# A minibinder on the helical face of LuxU

The binder covered a mostly helical surface of LuxU, a phosphorelay protein from Vibrio vulnificus. Leucine, isoleucine and phenylalanine side chains formed a hydrophobic patch there, bordered by acidic residues, tyrosines and serines.

Target sequence: MELLNQKKIASLTEEIGADNVPVLLEIFLSELESYLKVLCDATYSDKLVYLKDISHALKSSAASFGADALCHFAVEIDTRAKEGDALDETQDVVAMIDRLHQTQQAYLSWQANGF

Starting binder, 79 residues: SADEEFAKILGEMADEAEKAIDELGKKAESEGDDAGKTHVRFLRAMLILARFFLSEGGPLKHVHFLILMIENLITFDRN

Modelled complex:
């Protein structure tokens, strides 16, 4: 699974204009950063509930912005949570933190390359 | 003109989206839903951007797409 869907990002560029894409991406990246801060906060209680809740939101927002790998993981977590399957704070929260970081870095690299 | 009528329709769509986002925000606050609060903040920022482009006289098709994107995000969040 690719981190970023190049066809989706090109579609956004066409649909809203190349000059507007960086501003729109900053809004999405700010959402991702907020999620990271909570998941990385050692004092936050009940990270598994938070993980479930952000995974539900990320299914649509990550898809809309072409973050395919993040979207796929969010769908997996949301499905497991809805089916009552156990989530693991050590494994699943860490995996989401890693995927969020990877996605942020992919967008930053994409912006630096002038696409 | 057709452009003036389209811009008016887009403003009305933005007004309706704002009401829906405000309802999501009230629900997130009442439930203590930290993830929901962050997501509502994200939706509000997108709507503010859409209204800004509309006020600047940007291409109406770009504004339309952005508002439709916001509407899709709102509809999905309700499920």
């Amino acid at each position: 699974m690719e981190l970023l869907n190049q066809k989706k990002i090109a579609s956004l560029t066409e649909e809203i204009g190349a000059d507007n894409v960086p501003v729109l991406l900053e809004i999405f990246l700010s959402e991702l950063e907020s999620y990271l801060k909570v998941l990385c906060d050692a004092t936050y209680s009940d990270k598994l509930v938070y993980l479930k809740d952000i995974s539900h939101a990320l299914k649509s927002s990550a898809a809309s912005f072409g973050a395919d790998a993040l979207c796929h993981f969010a769908v997996e977590i949301d499905t497991r949570a809805k089916e009552g399957d156990a989530l693991d704070e050590t494994q699943d929260v860490v995996a989401m933190i890693d995927r969020l970081h990877q996605t942020q870095q992919a967008y930053l690299s994409w912006q630096a390359n002038g696409f | 003109s057709a452009d003036e009528e389209f811009a008016k329709i887009l403003g009305e769509m933005a007004d309706e989206a704002e009401k829906a986002i405000d309802e999501l925000g009230k629900k997130a606050e009442s439930e203590g839903d930290d993830a929901g609060k962050t997501h509502v903040r994200f939706l509000r920022a997108m709507l503010i951007l859409a209204r800004f482009f509309l006020s600047e006289g940007g291409p109406l098709k770009h504004v339309h797409f952005l508002i439709l994107m916001i509407e899709n995000l709102i509809t999905f969040d309700r499920n």

Binder helix 2 ran from target Y50 past E31 and I27 to N20, while helix 3 ran from target E15 and I16 toward S60. Every structure and binding outcome described here was computed, not measured. Each variant was built on the running best and compared with it.

## The hydrophobic patch and its edge

The substitution F42M changed a helix 2 phenylalanine that lay against target I27, F28, E31, S61 and F65. By the model, this variant was slightly more likely to bind, and it became the running best. Methionine kept all those neighbours except F65, and binder T38 reached target E31. A flexible hydrophobic chain may have fitted a little more easily than the ring.

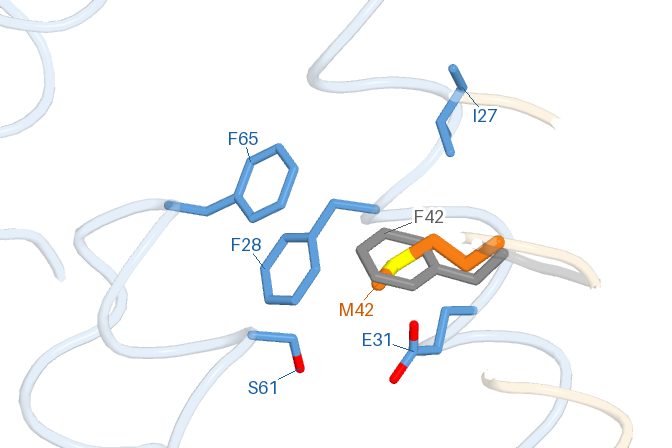
F42M, with the old side chain in gray, the new in orange, and target I27, F28, E31, S61 and F65 in blue. Throughout, dashed lines are the polar contacts of just the one model drawn; only those that persist from model to model count as bonds in the text.

F53M + F65A replaced two binder rings, the first on helix 2 beside target N20, the second on helix 3 against target L12, E15 and I16. The pair made predicted binding more likely and was carried forward. M53 still met N20, and A65 touched only E15. Binder H62 and L66 gained target G17 and I16 respectively, while M42 lost target S61. Removing bulk perhaps let helix 3 settle closer, though neither substitution could be credited alone.

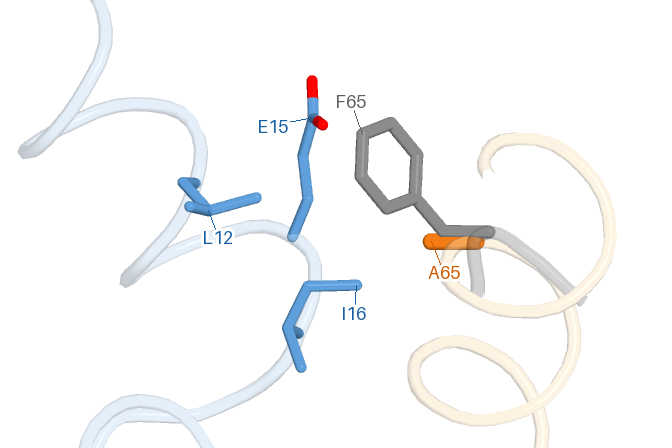
F65A beside target L12, E15 and I16.

## The side toward target E31, A57 and S60

F76D put an acid late in helix 3, where phenylalanine had rested on target K59 and S60. The model found binding about as likely as before, and the running best stayed. D76 retained only S60, while binder D77 formed a backbone hydrogen bond to target H56. The ring appeared dispensable.

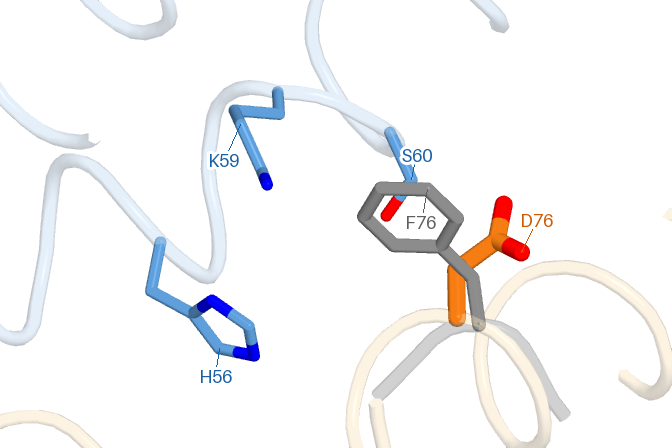
F76D with target H56, K59 and S60.

In H39V + A45D, both on helix 2, the histidine had hydrogen-bonded to target E31 and touched A57, and the alanine had touched target I27. The predicted chance of binding hardly moved, so neither was kept. V39 only grazed target E31, Y35 and A57, and D45 stayed on I27. Binder A35 lost target I54 and M42 lost target F28, but new hydrogen bonds, from binder R41 to target S30 and from the N79 backbone to target H56, may have compensated.

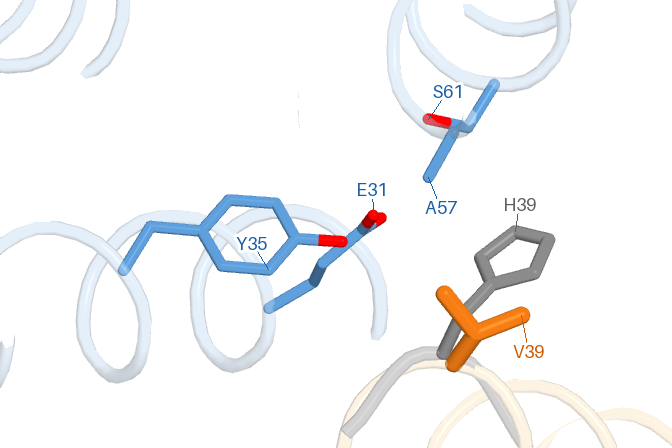
H39V near target E31, Y35, A57 and S61.

H39V + A45K replaced the same histidine and gave the alanine beside target I27 a positive charge. This variant was about as likely to bind as the running best, by the model, and was set aside. K45 touched I27, and the contacts with target I54 and F28 again disappeared. Tolerance of either charge suggested that position 45 could point its tip toward solvent.

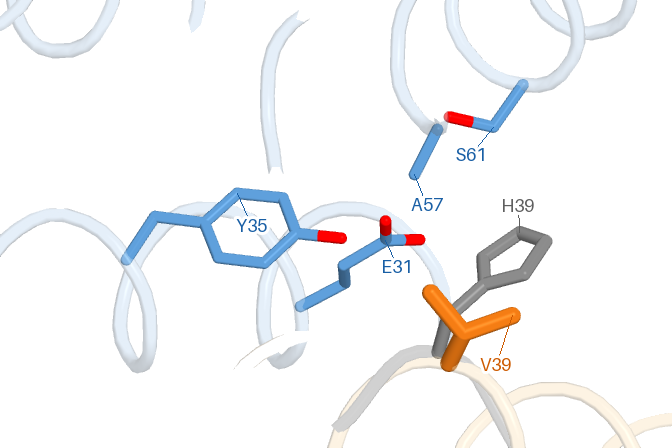
H39V, from the pairing with A45K, with target E31, Y35, A57 and S61.

H39V + A65K combined removal of that histidine with a change to the binder alanine next to target E15. Modelled binding was no more or less likely, leaving the running best in place. V39 brushed target Y35 and A57, and binder H62 gained a hydrogen bond to the backbone of target E14. K65 lay against E15 without forming a salt bridge, perhaps why the opposite charges brought no benefit.

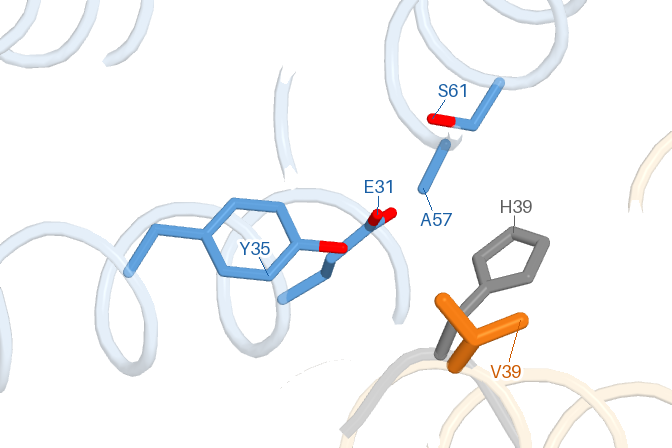
H39V, from the pairing with A65K, with target E31, Y35, A57 and S61.

## The rim of the interface

A35F + H62Y enlarged residues at opposite ends of the site. Binder A35 had nestled against target Y50, D53 and I54. Binder H62 had touched target E15, I16 and G17 and hydrogen-bonded to the I16 backbone. The model judged the variant far less likely to bind, and it was dropped. F35 spread onto target Y35 and A57, while binder D34 lost target Y50 and T38 lost target E31 and Y35. Y62 kept its neighbours but not the hydrogen bond. Crowding at 35, the missing bond at 62, or both may have outweighed new polar contacts, including a salt bridge from binder R78 to target D53.

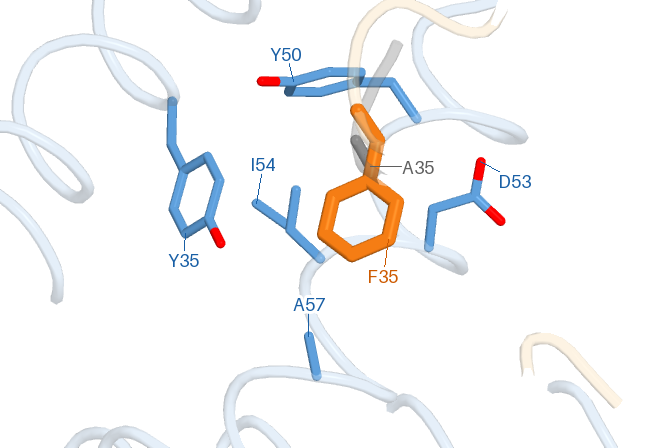
A35F among target Y35, Y50, D53, I54 and A57.

R41L replaced a helix 2 arginine that only skimmed target S34. Binding remained about equally likely in the prediction, and the arginine was retained. Leucine found no steady partner, suggesting that the position lay too far out for a hydrophobic side chain to help.

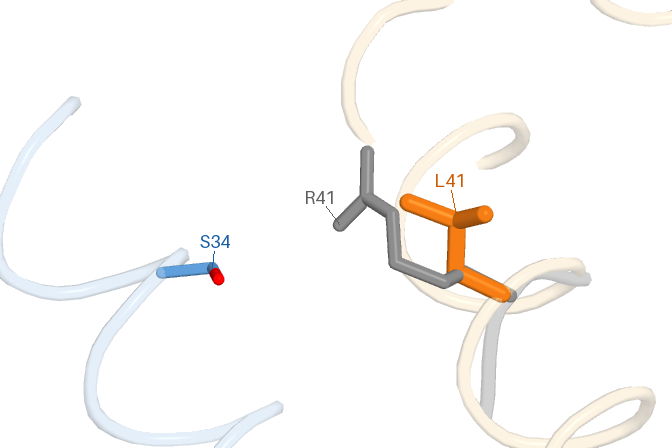
R41L near target S34.

L73M + F76D altered helix 3 where leucine had met target S60 and S61, and phenylalanine target K59 and S60. The model saw essentially the same likelihood of binding, and the pair was not adopted. M73 additionally reached target S64, D76 kept S60, and the backbone of binder D77 bonded to target H56. Either aliphatic chain seemed adequate against these serines.

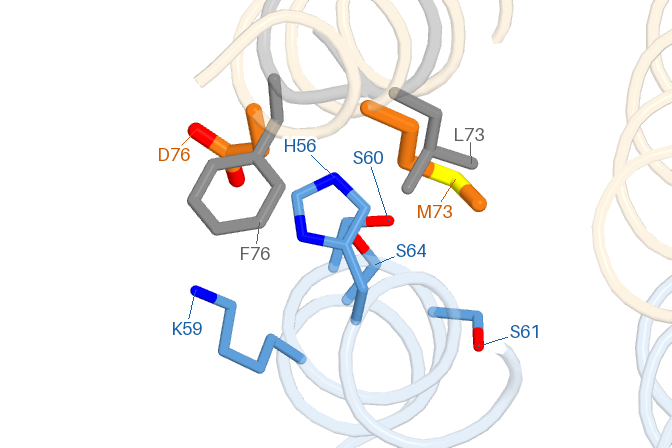
L73M + F76D with target H56, K59, S60, S61 and S64.

## Helix 2 along target N20 to F28

M42N + L49I changed the binder methionine against target I27, F28 and E31 and the leucine against target V23 and L24. Predicted binding became far less likely, and both were discarded. N42 lost F28, and I49 exchanged L24 for I27. Binder H39 also lost its hold on target E31 and A57. A polar amide on the hydrophobic patch was a plausible cause, but the beta-branched isoleucine could also have fitted poorly.

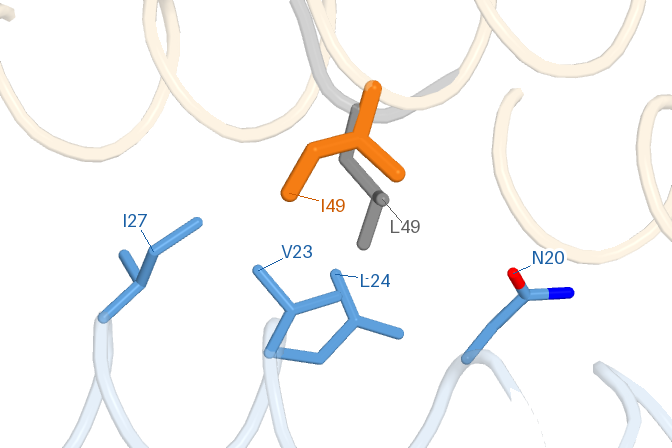
L49I with target N20, V23, L24 and I27.

L49S + M53T placed small polar residues where binder L49 had covered target V23 and L24 and M53 had touched target N20. By the model, the result was slightly less likely to bind and was not kept. S49 scarcely reached the target, T53 hydrogen-bonded to N20, and binder H62 lost its bond to the target I16 backbone. The new bond may have partly offset the loss of hydrophobic cover.

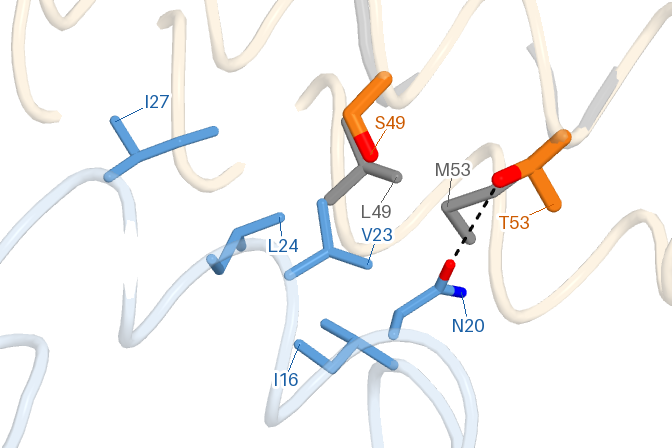
L49S + M53T beside target I16, N20, V23, L24 and I27.

L49W + A65R enlarged the same leucine, on target V23 and L24, and the binder alanine beside target E15. This variant was probably less likely to bind, although the prediction left doubt, and the running best stood. W49 hydrogen-bonded to target N20 and kept V23 but lost L24, while R65 stayed on E15. Binder M46 also lost L24, and L66 lost target I16. Since lysine had been tolerated at 65, the bulky tryptophan was the likelier cause, though it was not tested alone.

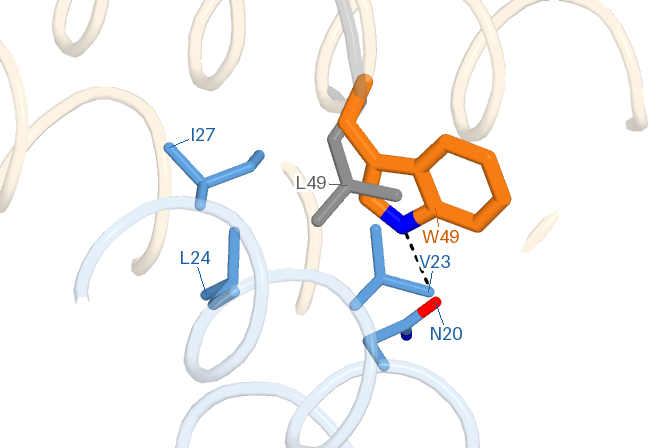
L49W with target N20, V23, L24 and I27.

M53A shortened the binder methionine that touched target N20. The computed likelihood of binding was much the same, and methionine stayed. Alanine made only glancing contact with N20, implying that this contact contributed little.

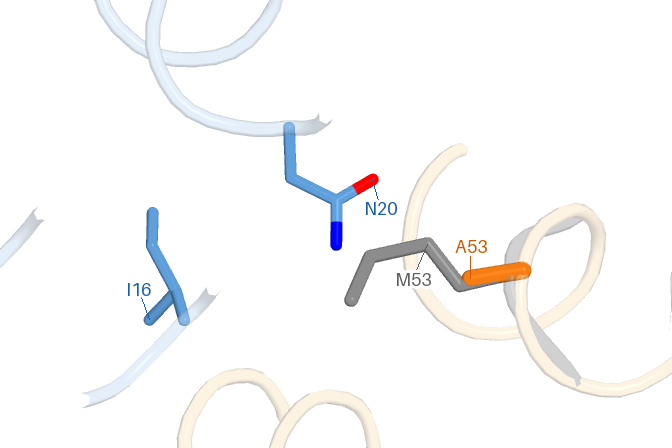
M53A near target I16 and N20.

M53I put a branched chain in place of that methionine beside target N20. It left the design about as likely to bind, by the model, and was not carried forward. Isoleucine maintained the contact, consistent with a permissive edge position.

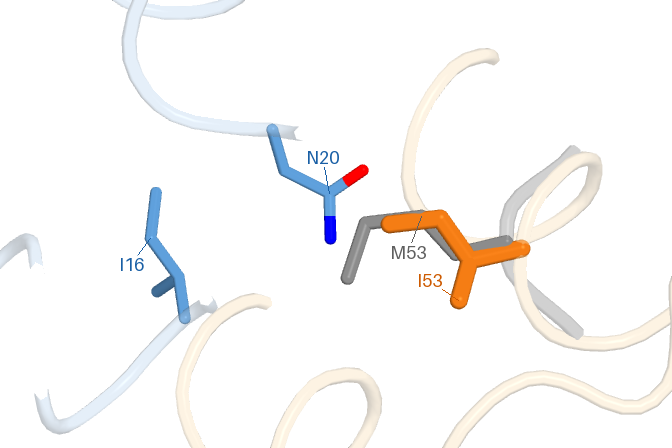
M53I near target I16 and N20.

## Helix 3 beside target H56

F76D + D77Y changed adjacent binder residues: the phenylalanine on target K59 and S60, and an aspartate that only just reached target H56, A57 and S60. The model rated this variant more likely to bind, and it became the running best. D76 kept S60, while Y77 lay against H56 and A57 and made a backbone hydrogen bond to H56. Because F76D alone had changed little, the gain pointed to the tyrosine, at least alongside D76. The backbone bond had also appeared in variants that did not improve, so the ring's packing was the likelier explanation.

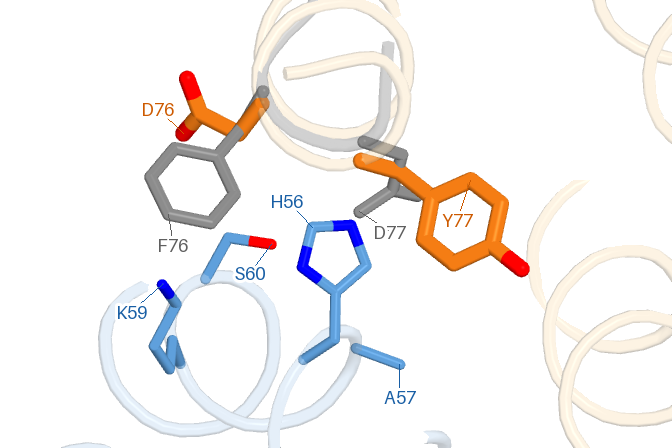
F76D + D77Y with target H56, A57, K59 and S60.

## Helix 2 and the loop before it

D33H + M42L replaced a binder loop aspartate close to the like charge of target D53, and the methionine on target I27, F28 and E31. Predicted binding was about as likely as before, so neither was kept. H33 had no steady contact, L42 preserved the methionine's partners, and binder R41 hydrogen-bonded to target S30. Leucine seemed an adequate hydrophobic substitute, and the charge repulsion appeared minor.

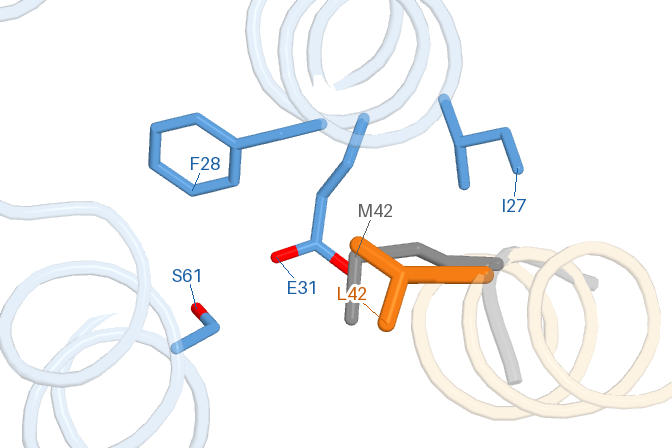
M42L against target I27, F28, E31 and S61.

H39V alone removed the binder histidine that bonded to target E31 and touched A57. It made no appreciable difference to the modelled chance of binding, and histidine remained. Valine brushed target Y35 and A57, while binder A35 lost target I54 and M42 lost target F28. The contacts did not explain why these losses cost so little.

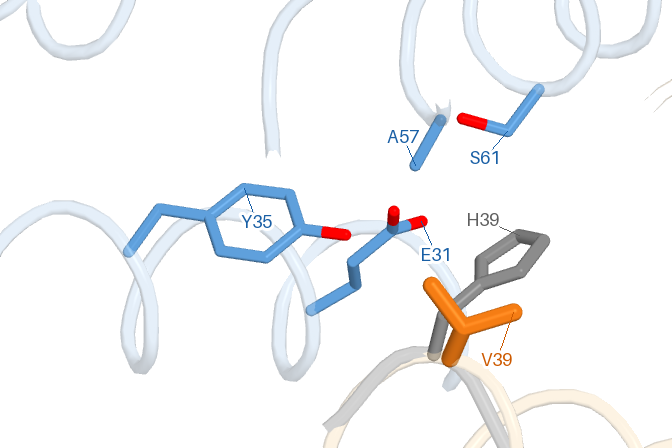
H39V beside target E31, Y35, A57 and S61.

## The whole interface

The best design overall carried F42M + F53M + F65A + F76D + D77Y. By the model, it was far more likely to bind than the start, and its interface was predicted with confidence.

Final sequence: SADEEFAKILGEMADEAEKAIDELGKKAESEGDDAGKTHVRMLRAMLILARFMLSEGGPLKHVHALILMIENLITDYRN

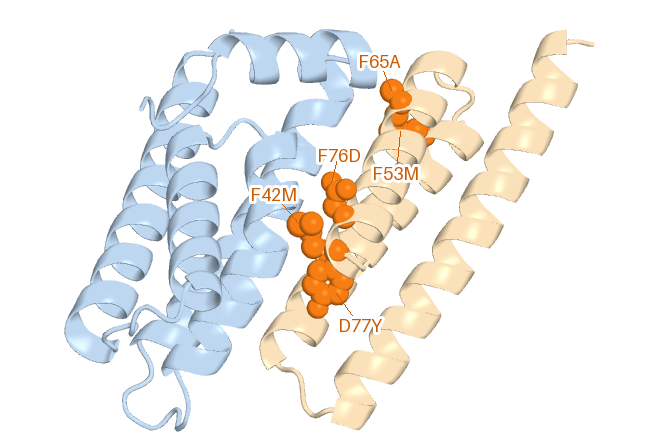
The final complex, with the target pale blue, the binder pale orange, and side chains that differ from the start as orange spheres.

The predictions favored a hydrophobic centre, with binder M42, M46, L49, L66 and M69 covering the patch around target L24, I27 and F28, although the roles of 46, 66 and 69 rested on contacts alone. Methionine or leucine suited binder position 42, and designs with leucine at 49 fared best. At the edges, the predictions favored tyrosine at 77 against target H56 and A57, and non-aromatic residues in place of the phenylalanine pair at 53 and 65. Binder positions 33, 39, 41, 45, 73 and 76 tolerated the substitutions tried.

What to avoid was less certain, because it came from paired substitutions. The predictions favored keeping binder A35 small and H62 bonded to the target I16 backbone over placing large rings at both, and they argued against a polar residue at 42 or any replacement at 49 that gave up close contact with target L24.